# An antibody against a DUF2283 domain: reading an interface change by change

## The starting design

The target is a DUF2283 domain-containing protein from bacteria; the sequence used may be one domain of a longer protein.

Target sequence: MKIQYDVEVDALYIEFRPLESGTAENKDLSEDVIANYGPDGKLAGLEILNASVVLGEKLHKVIVEVTPVQHTVQTA

The binder is an antibody Fv, a heavy-chain variable domain paired with a light-chain one.

Starting binder: VH: DVQLKQSGSSLVQPSQSLSVTCTVSGFSLTSYAVHWVRQSPGKGLEWLGVILRGGETDYNAAFISRLSITKDNSKSQVFFKMNSLQARDTAIYYCARIYKGSFFGRGLYYWGQGTSVTVSS VL: DIQVTQTPSSLSASLGGKVTITCKTSQDIEHRLAWYQHKPGKGPRLLIHYASNLAPGIPSRFSGSGSGRDYSFSISNLEPEDIATYYCLQYSSPYTFGGGTKLEIK

Modelled complex:
Amino acid sequence: MKIQYDVEVDALYIEFRPLESGTAENKDLSEDVIANYGPDGKLAGLEILNASVVLGEKLHKVIVEVTPVQHTVQTA
Amino acid sequence: DVQLKQSGSSLVQPSQSLSVTCTVSGFSLTSYAVHWVRQSPGKGLEWLGVILRGGETDYNAAFISRLSITKDNSKSQVFFKMNSLQARDTAIYYCARIYKGSFFGRGLYYWGQGTSVTVSS
Amino acid sequence: DIQVTQTPSSLSASLGGKVTITCKTSQDIEHRLAWYQHKPGKGPRLLIHYASNLAPGIPSRFSGSGSGRDYSFSISNLEPEDIATYYCLQYSSPYTFGGGTKLEIK
């Protein structure tokens, strides 16, 4: 997963997986959020516009917290 | 409609300063950067600098010592000033804006009409 | 600053043919490259942005590709109106035009 910020346009891009150039289909999820779908119809990335406003101050730190896997006995 | 309209240009004597005003409409200077590019017979297209939405500037290193870009957001105006002009600075000067305010839309798409500048002795 | 080497500096080709122009950068620019057409007496025209995305209204006979430090631009089915000078522009840090490629059609 790659996170890129463009200071000129104040836009953040989260790339979940690479797409071949020119193949993305975009869908506006909200005024400031655009989803990018690959030709397979699956989510490939996410654009956040006005990122300094939406996310607060300038981005310089990203924290990823991974919830530990708990092996619980499933009753199914 | 997005428009960039450039002011006054003309004949400039060597060592004098060039001032160009770019007046924008159809968008806010608080939402988009404005770039400056020139076209000269000797070097083709050259990127000169940019003023960002927040007022920060970035300049081509070759021009940084004599270039100043400022703006007035409330007047929708960007001010380009270049000092110490020489004959090699004879060119058409453009202000420009990107196509969209998105991560992929960074191509300079909207251009002013150009300001023709001739530096004569 | 990122250096841009555009080749060739000039090109001659036949109508209906195909040409390819390349730009190499001094460091990885991650597809942050645009291609422009410039004709005398007119302002520059954006053809391609983000290495391969066609600008609005640009026909698909124009194409771009590449990654990292090596980028290519092609025109197929050459038409008389394609006589122009073509430039790449890297916009990773900060902005640098290539030296240009003058296209003639014979």
């Amino acid at each position: 997963m790659k996170i890129q910020y463009d200071v000129e346009v104040d836009a953040l891009y989260i790339e979940f997986r690479p797409l071949e150039s020119g193949t993305a289909e975009n869908k506006d999820l909200s005024e400031d959020v655009i989803a990018n779908y690959g030709p397979d119809g699956k989510l490939a990335g996410l654009e956040i516009l006005n990122a300094s406003v939406v996310l607060g101050e300038k981005l310089h730190k990203v924290i990823v917290e991974v919830t530990p896997v708990q092996h619980t006995v499933q009753t199914a | 409609d997005v428009q960039l309209k450039q002011s006054g240009s003309s004949l400039v004597q060597p060592s004098q300063s060039l001032s160009v005003t770019c007046t924008v409409s159809g968008f806010s200077l608080t939402s988009y950067a404005v770039h400056w590019v020139r076209q000269s017979p000797g070097k083709g297209l050259e990127w000169l600098g940019v003023i960002l939405r927040g007022g920060e500037t970035d300049y081509n290193a070759a021009f940084i010592s004599r270039l100043s870009i400022t703006k007035d957001n409330s007047k929708s105006q960007v001010f380009f000033k270049m000092n110490s002009l020489q004959a090699r600075d004879t060119a058409i000067y453009y202000c420009a804006r990107i196509y969209k305010g998105s991560f992929f839309g960074r191509g300079l798409y909207y251009w002013g009409q150009g300001t023709s500048v001739t530096v004569s002795s | 600053d990122i250096q841009v080497t555009q080749t060739p500096s000039s090109l001659s080709a036949s109508l209906g043919g195909k040409v390819t122009i390349t730009c190499k950068t001094s460091q990885d620019i991650e597809h942050r490259l645009a291609w422009y057409q410039h004709k005398p007496g007119k302002g520059p025209r954006l053809l391609i942005h983000y290495a391969s995305n066609l600008a609005p209204g640009i026909p698909s006979r124009f194409s771009g590709s590449g990654s990292g430090r090596d980028y290519s631009f092609s025109i197929s089915n050459l038409e008389p109106e394609d006589i122009a000078t073509y430039y790449c522009l890297q916009y990773s840090s900060p902005y640098t035009f290539g030296g240009g490629t003058k296209l003639e059609i014979k």

The prefixes H: and L: mark the binder's heavy and light chains, and target residues carry no prefix. Numbering runs straight along each chain, so it will not match the usual antibody schemes. The loops that normally recognize a target are called H1 to H3 and L1 to L3.

How the starting design sat on the target was unclear. The modelled complex was too uncertain to say which residues met, so its contacts could not be read. Structures and verdicts on binding alike were computed, never measured, and whether any of these designs binds is unknown. Each trial altered the best design so far, the current lead, and replaced it only if the altered version was predicted to bind better.

## Loop H2 and the middle of H3

Trial 1 was H:L52Y, in loop H2. It replaced an aliphatic leucine with a larger aromatic tyrosine that also carries a hydroxyl. What H:L52 touched could not be said. With H:L52Y, the binder was predicted to rank alongside the current lead, which was kept. The new complex was no clearer than the old, so no contact explains the result.

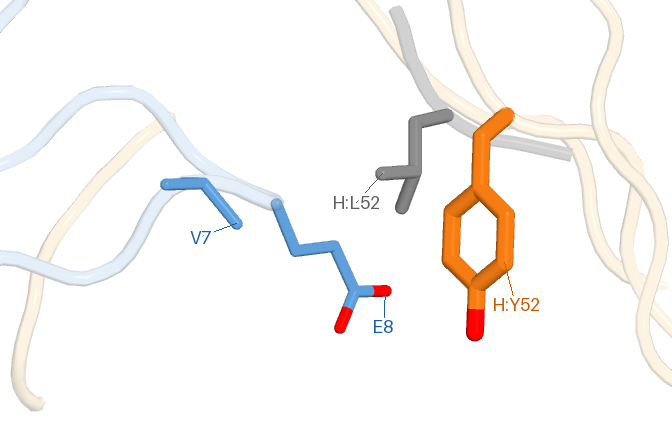
Close-up of H:L52Y near target residues V7 and E8, with the old side chain in gray, the new one in orange and the target's residues in blue. Only one of the repeated predictions is pictured each time, with dashes for its possible hydrogen bonds; the discussion ignores those that don't recur across predictions.

Trial 2 joined two changes, H:L52F/F103M. The first put a plain aromatic ring at the same H2 position; the second replaced a phenylalanine in the middle of H3 with the flexible, unbranched methionine. Neither original residue had contacts that could be read. H:L52F/F103M in the binder was likely on par with the current lead, which stayed in place. The pose was again too uncertain to interpret, and the trial says little about either position.

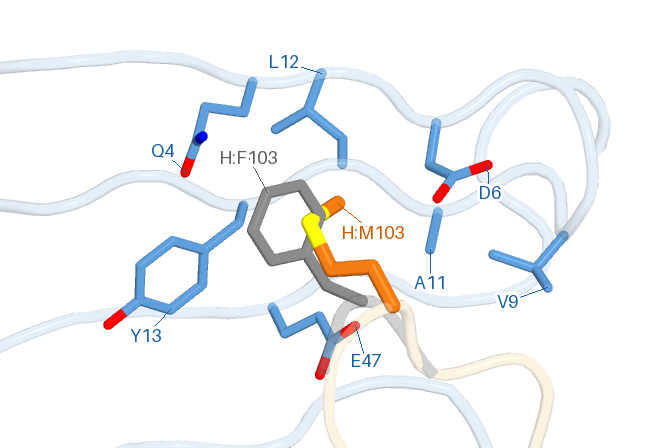
Close-up of H:F103M, with target residues Q4, D6, V9, A11, L12, Y13 and E47 drawn.

## Loops H3 and L3

Trial 3 combined H:G101T, in H3, with L:Y95R, in L3. Glycine has no side chain to offer, while threonine brings a small branched one; at L:95 a neutral aromatic gave way to a positive charge. The contacts of both old residues were still unknown. Against the current lead, H:G101T/L:Y95R was predicted to win on binding, and it became the new lead. The model now showed H:T101 against V9 and a salt bridge from L:R95 to E8. Opposite charges would plausibly favor the second contact, but the trial cannot divide the gain between the two changes.

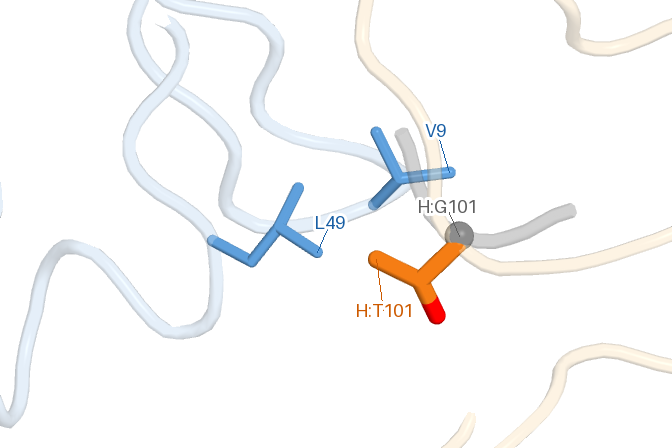
Close-up of H:G101T, with target residues V9 and L49 drawn.

Trial 4 was H:A33G/L:R95Y. H:A33, in H1, had no steady contact with the target, whereas L:R95 held its salt bridge to E8. Applied to this binder, the pair was predicted to be neutral for binding, and the lead was kept. H:G33 still touched nothing steadily, and L:Y95 made a hydrogen bond to E8 in place of the salt bridge. Hydrogen bonds from H:S102 to E47 and from L:S52 to S21 disappeared. Tyrosine's polar hydroxyl may partly stand in for the lost charge.

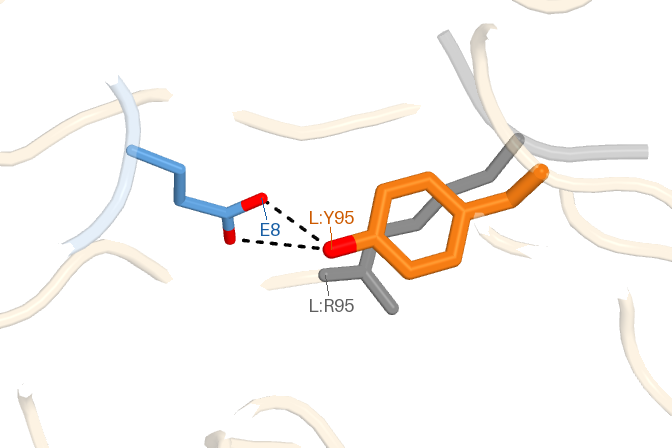
Close-up of L:R95Y beside target residue E8.

Trial 5 tested L:R95K alone, exchanging one positively charged side chain for another where the arginine was paired with E8. Following L:R95K, binding to the target was predicted to be unaltered, and the arginine stayed in the lead. The lysine formed a salt bridge with E8 as well, which suggests that the positive charge matters more here than the particular group carrying it.

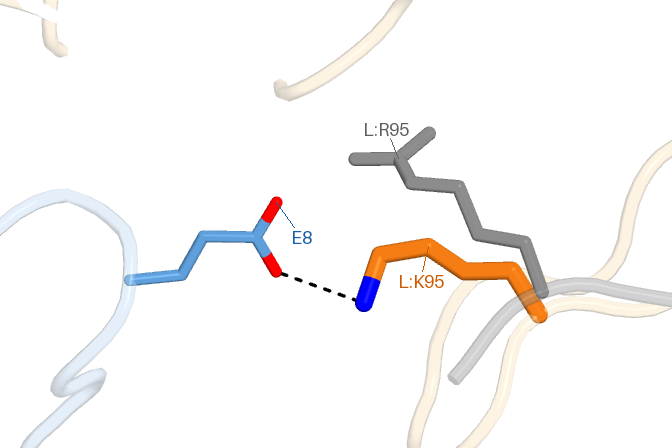
Close-up of L:R95K beside target residue E8.

## The hydrophobic and basic side chains of H3

Trial 6 was H:I98W/F103I, both in H3. H:I98 only brushed E8 and V9. H:F103 was much more involved: it lay against Q4, D6, Y13 and E47, and its backbone formed a hydrogen bond to E47. With H:I98W/F103I, the binder was predicted to rank below the current lead, so neither change was carried forward. The modelled complex became too uncertain to read at either position. Isoleucine is smaller than phenylalanine and has no ring, so it may fill that site less well, but the bulky tryptophan at H:98 could equally be at fault.

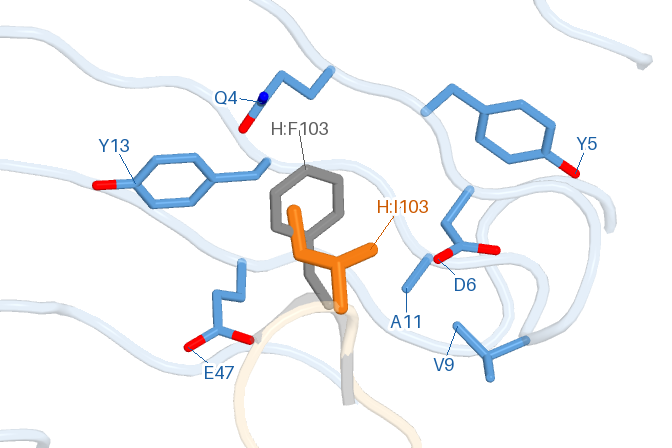
Close-up of H:F103I, with target residues Q4, Y5, D6, V9, A11, Y13 and E47 drawn.

Trial 7 was H:T101V/R106K. H:T101 rested against V9, while H:R106 lay along D6, E8 and V9 and formed salt bridges with both acids. H:T101V/R106K in the binder was likely a far better binder than the current lead, and it became the new lead. H:V101 now reached L49 as well as V9, and H:K106 kept every contact the arginine had made. Elsewhere, L:H31 settled against S21, while hydrogen bonds from H:S102 to E47 and from L:E30 to Q4 were lost. Valine, being nonpolar, probably suits V9 and L49 better than threonine does, though the share owed to lysine is unknown.

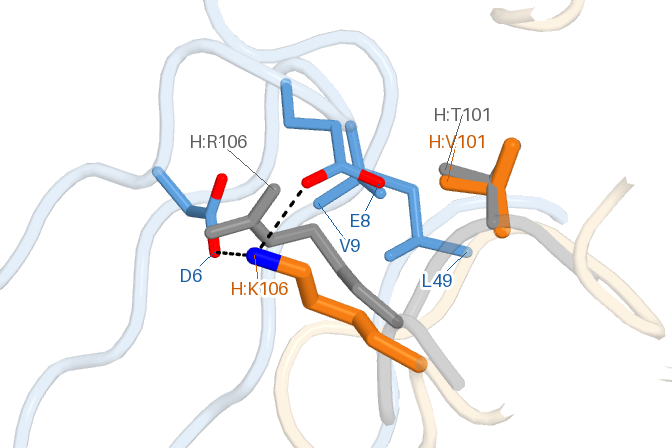
Close-up of H:T101V and H:R106K, with target residues D6, E8, V9 and L49 drawn.

## H2, H1 and the end of L3

Trial 8 was H:R53K/S102M. H:R53, in H2, lay against D10; H:S102, in H3, lightly touched V9 and E47. Against the current lead, H:R53K/S102M was predicted to tie on binding, and the lead stayed as it was. H:K53 kept its place beside D10, with a salt bridge there and a hydrogen bond to N50. H:M102 made only slight contact with V9, E47 and L49. Either basic side chain appears able to serve beside the acidic D10.

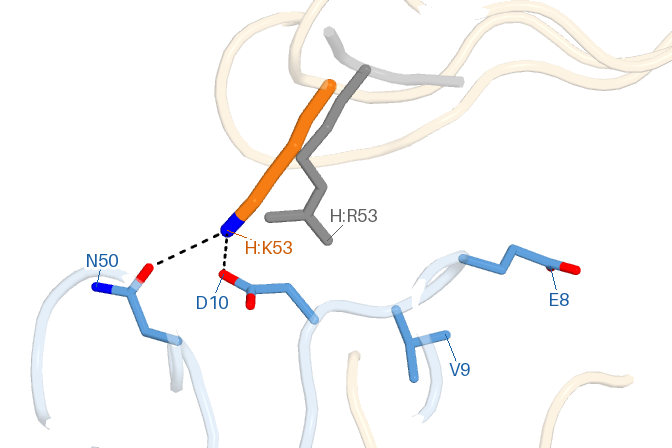
Close-up of H:R53K, with target residues E8, V9, D10 and N50 drawn.

Trial 9 was H:S31D, which placed a negative charge in H1 where the serine had no steady contact with the target. Applied to this binder, H:S31D was predicted to be neutral for binding, and the serine was kept. The aspartate made no steady contact either, which fits the lack of effect.

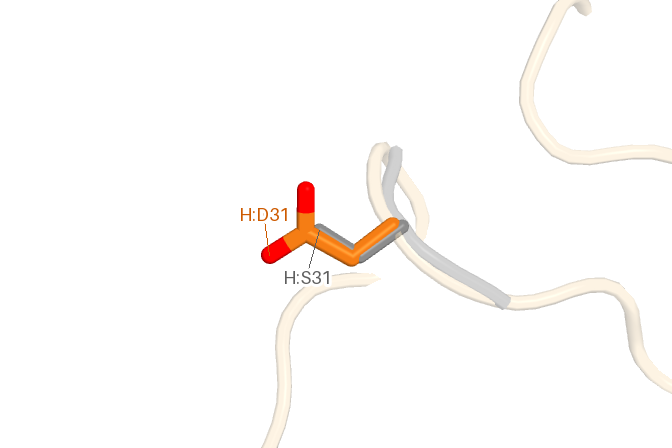
Close-up of H:S31D, with no target residue close enough to be drawn.

Trial 10 was L:P94G, exchanging a rigid residue for the most flexible one, next to L:R95 in L3. L:P94 itself did not steadily touch the target. Following L:P94G, binding was predicted to be unaltered, and the proline was retained. The glycine was equally free of contacts, so any added flexibility seems to have cost little.

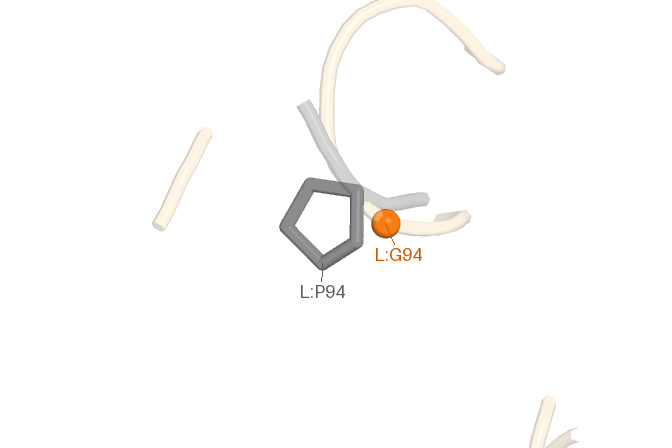
Close-up of L:P94G, with no target residue close enough to be drawn.

## The light-chain loops

Trial 11 was L:A51G/R95M. L:A51, in L2, lightly touched S21, and L:R95 held its salt bridge to E8. With L:A51G/R95M, the binder was predicted to rank far below the current lead, which was kept. Neither new residue had a steady contact with the target. Methionine has no charge to pair with E8, a likely part of the loss, although L:A51G was never tested apart from it.

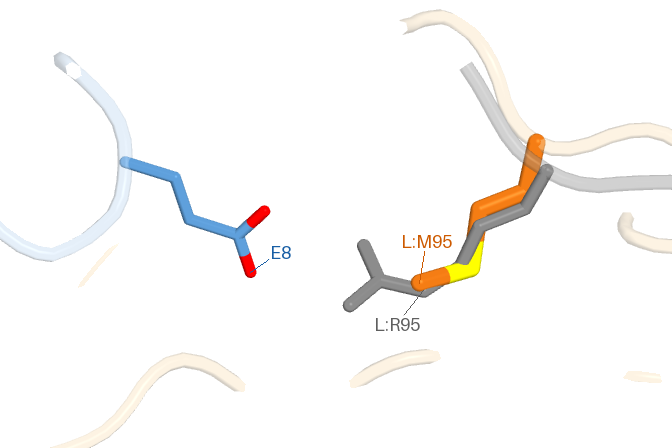
Close-up of L:R95M beside target residue E8.

Trial 12 was L:Y50W, a swap of one aromatic for a larger one in L2, where the tyrosine lightly touched S21. L:Y50W in the binder was likely on par with the current lead, and the tyrosine stayed. The tryptophan also touched S21 only lightly. H:S102 regained its hydrogen bond to E47 while L:H31 lost its contact with S21, small shifts that may have offset each other.

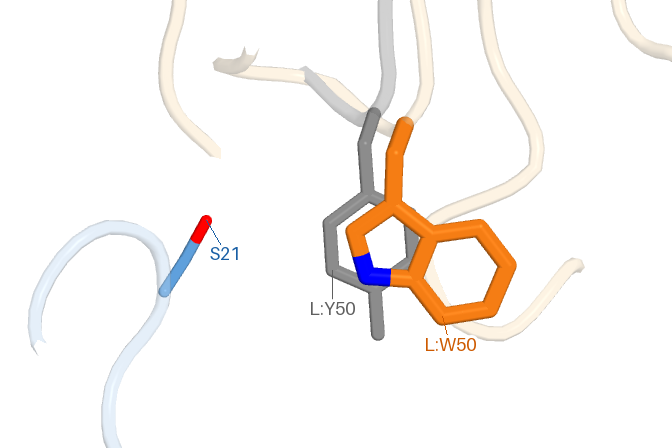
Close-up of L:Y50W beside target residue S21.

## H3 from tip to base

Trial 13 was H:K106R/L:S92Y. H:K106 lay against D6, E8 and V9 with salt bridges to both acids; L:S92, in L3, had no steady contact. Against the current lead, H:K106R/L:S92Y was predicted to lose on binding, so the lysine and serine were kept. H:R106 reproduced the lysine's contacts, and L:Y92 made none. Hydrogen bonds from H:S102 to E47 and from L:E30 to Q4 appeared, while L:H31 left S21. These contacts do not explain the loss, and the trial does not show which change caused it.

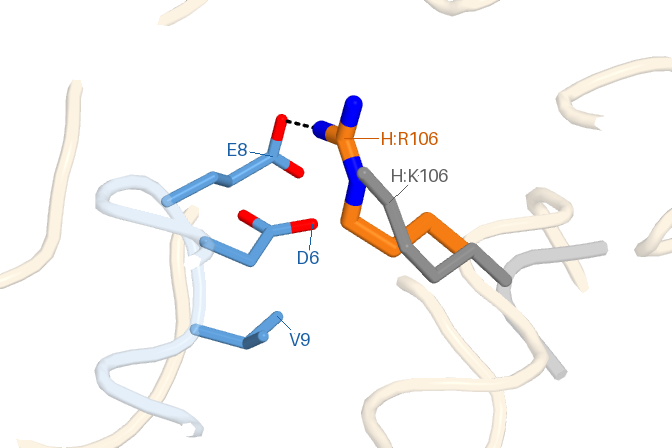
Close-up of H:K106R, with target residues D6, E8 and V9 drawn.

Trial 14 was H:Y109D, replacing an aromatic with an acid near the base of H3. The tyrosine had no steady contact with the target. Applied to this binder, H:Y109D was predicted to be beneficial for binding, and it became the new lead. The aspartate touched nothing steadily either, but its surroundings shifted: H:R53 formed a hydrogen bond to Y5, H:I98 settled against E8 and H:K100 against V9. In exchange, H:V101 lost its contact with V9, and H:K106 no longer lay against D6. The effect may therefore be indirect, through the rest of the binder.

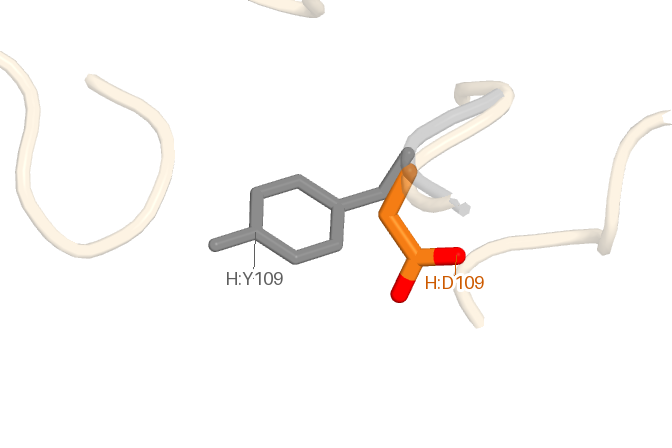
Close-up of H:Y109D, with the old binder laid onto the new pose and no target residue close enough to be drawn.

Trial 15 was H:Y99M, exchanging an aromatic for a flexible, nonpolar side chain in H3, where the tyrosine only grazed V9. Following H:Y99M, binding to the target was predicted to be enhanced, and the change was carried forward. The methionine grazed V9 just as lightly, so the contacts leave the improvement unexplained.

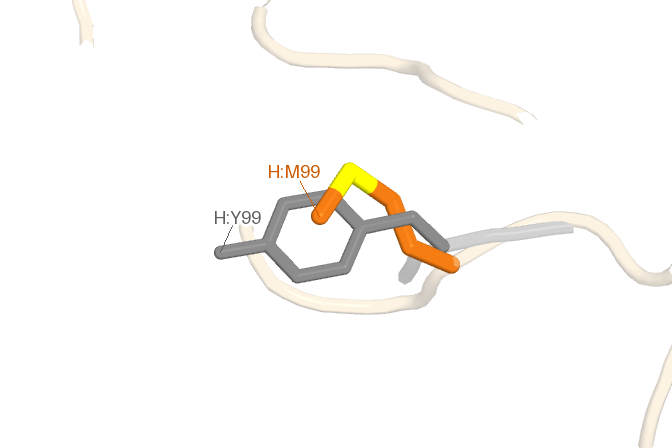
Close-up of H:Y99M, with no target residue close enough to be drawn.

## The finished interface

The design from trial 15 was the best overall. It differs from the start by H:Y99M/G101V/R106K/Y109D and L:Y95R, and it was predicted to bind far better. Its modelled interface is also one that can be read with confidence.

Final binder: VH: DVQLKQSGSSLVQPSQSLSVTCTVSGFSLTSYAVHWVRQSPGKGLEWLGVILRGGETDYNAAFISRLSITKDNSKSQVFFKMNSLQARDTAIYYCARIMKVSFFGKGLDYWGQGTSVTVSS VL: DIQVTQTPSSLSASLGGKVTITCKTSQDIEHRLAWYQHKPGKGPRLLIHYASNLAPGIPSRFSGSGSGRDYSFSISNLEPEDIATYYCLQYSSPRTFGGGTKLEIK

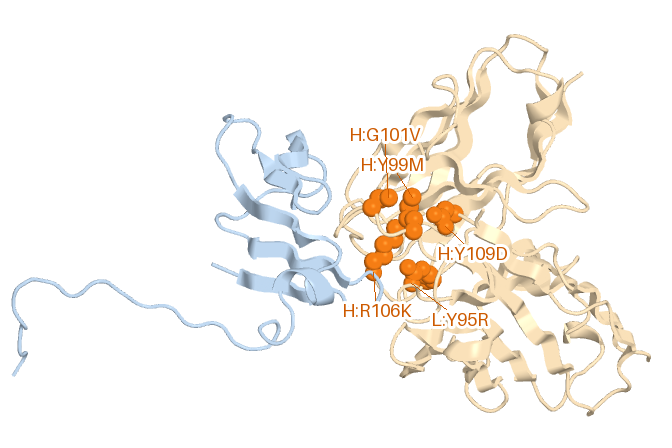
The whole final complex, with the target in pale blue, the binder in pale orange and the side chains that differ from the start as orange spheres.

## What this target wants from a binder

The predictions favor a binder that answers the target's acids with positive charge. H:K106 forms salt bridges with D6 and E8, L:R95 with E8, and H:R53 with D10. At L:95, arginine and lysine looked interchangeable and tyrosine seemed tolerable, but methionine appeared in a much weaker design, with L:A51G alongside. At H:53, lysine also seemed to serve. At H:106, lysine was in the favored design both times it was compared with arginine, though another change came along each time.

Between these charges, the predictions favor a large aromatic at H:103. H:F103 lies against Q4, Y5, D6, A11, Y13 and E47, and its backbone hydrogen-bonds to E47; H:F104 adds contact with Y13 and E47. Isoleucine at H:103 is best avoided, with the caution that H:I98W accompanied it. Nonpolar H:I98 and the lysine H:K100 sit against E8 and V9 respectively. Valine at H:101 came with a large predicted gain, shared with H:R106K, but its contact with V9 did not last into the final design.

At the edge, L:H31 and L:Y50 meet S21 and G22, where tryptophan in place of L:Y50 made little difference. Positions without steady contact, such as H:31 and L:94, tolerated the changes tried. H:Y109D is a reminder that a residue away from the target can still matter, for reasons the contacts only hint at.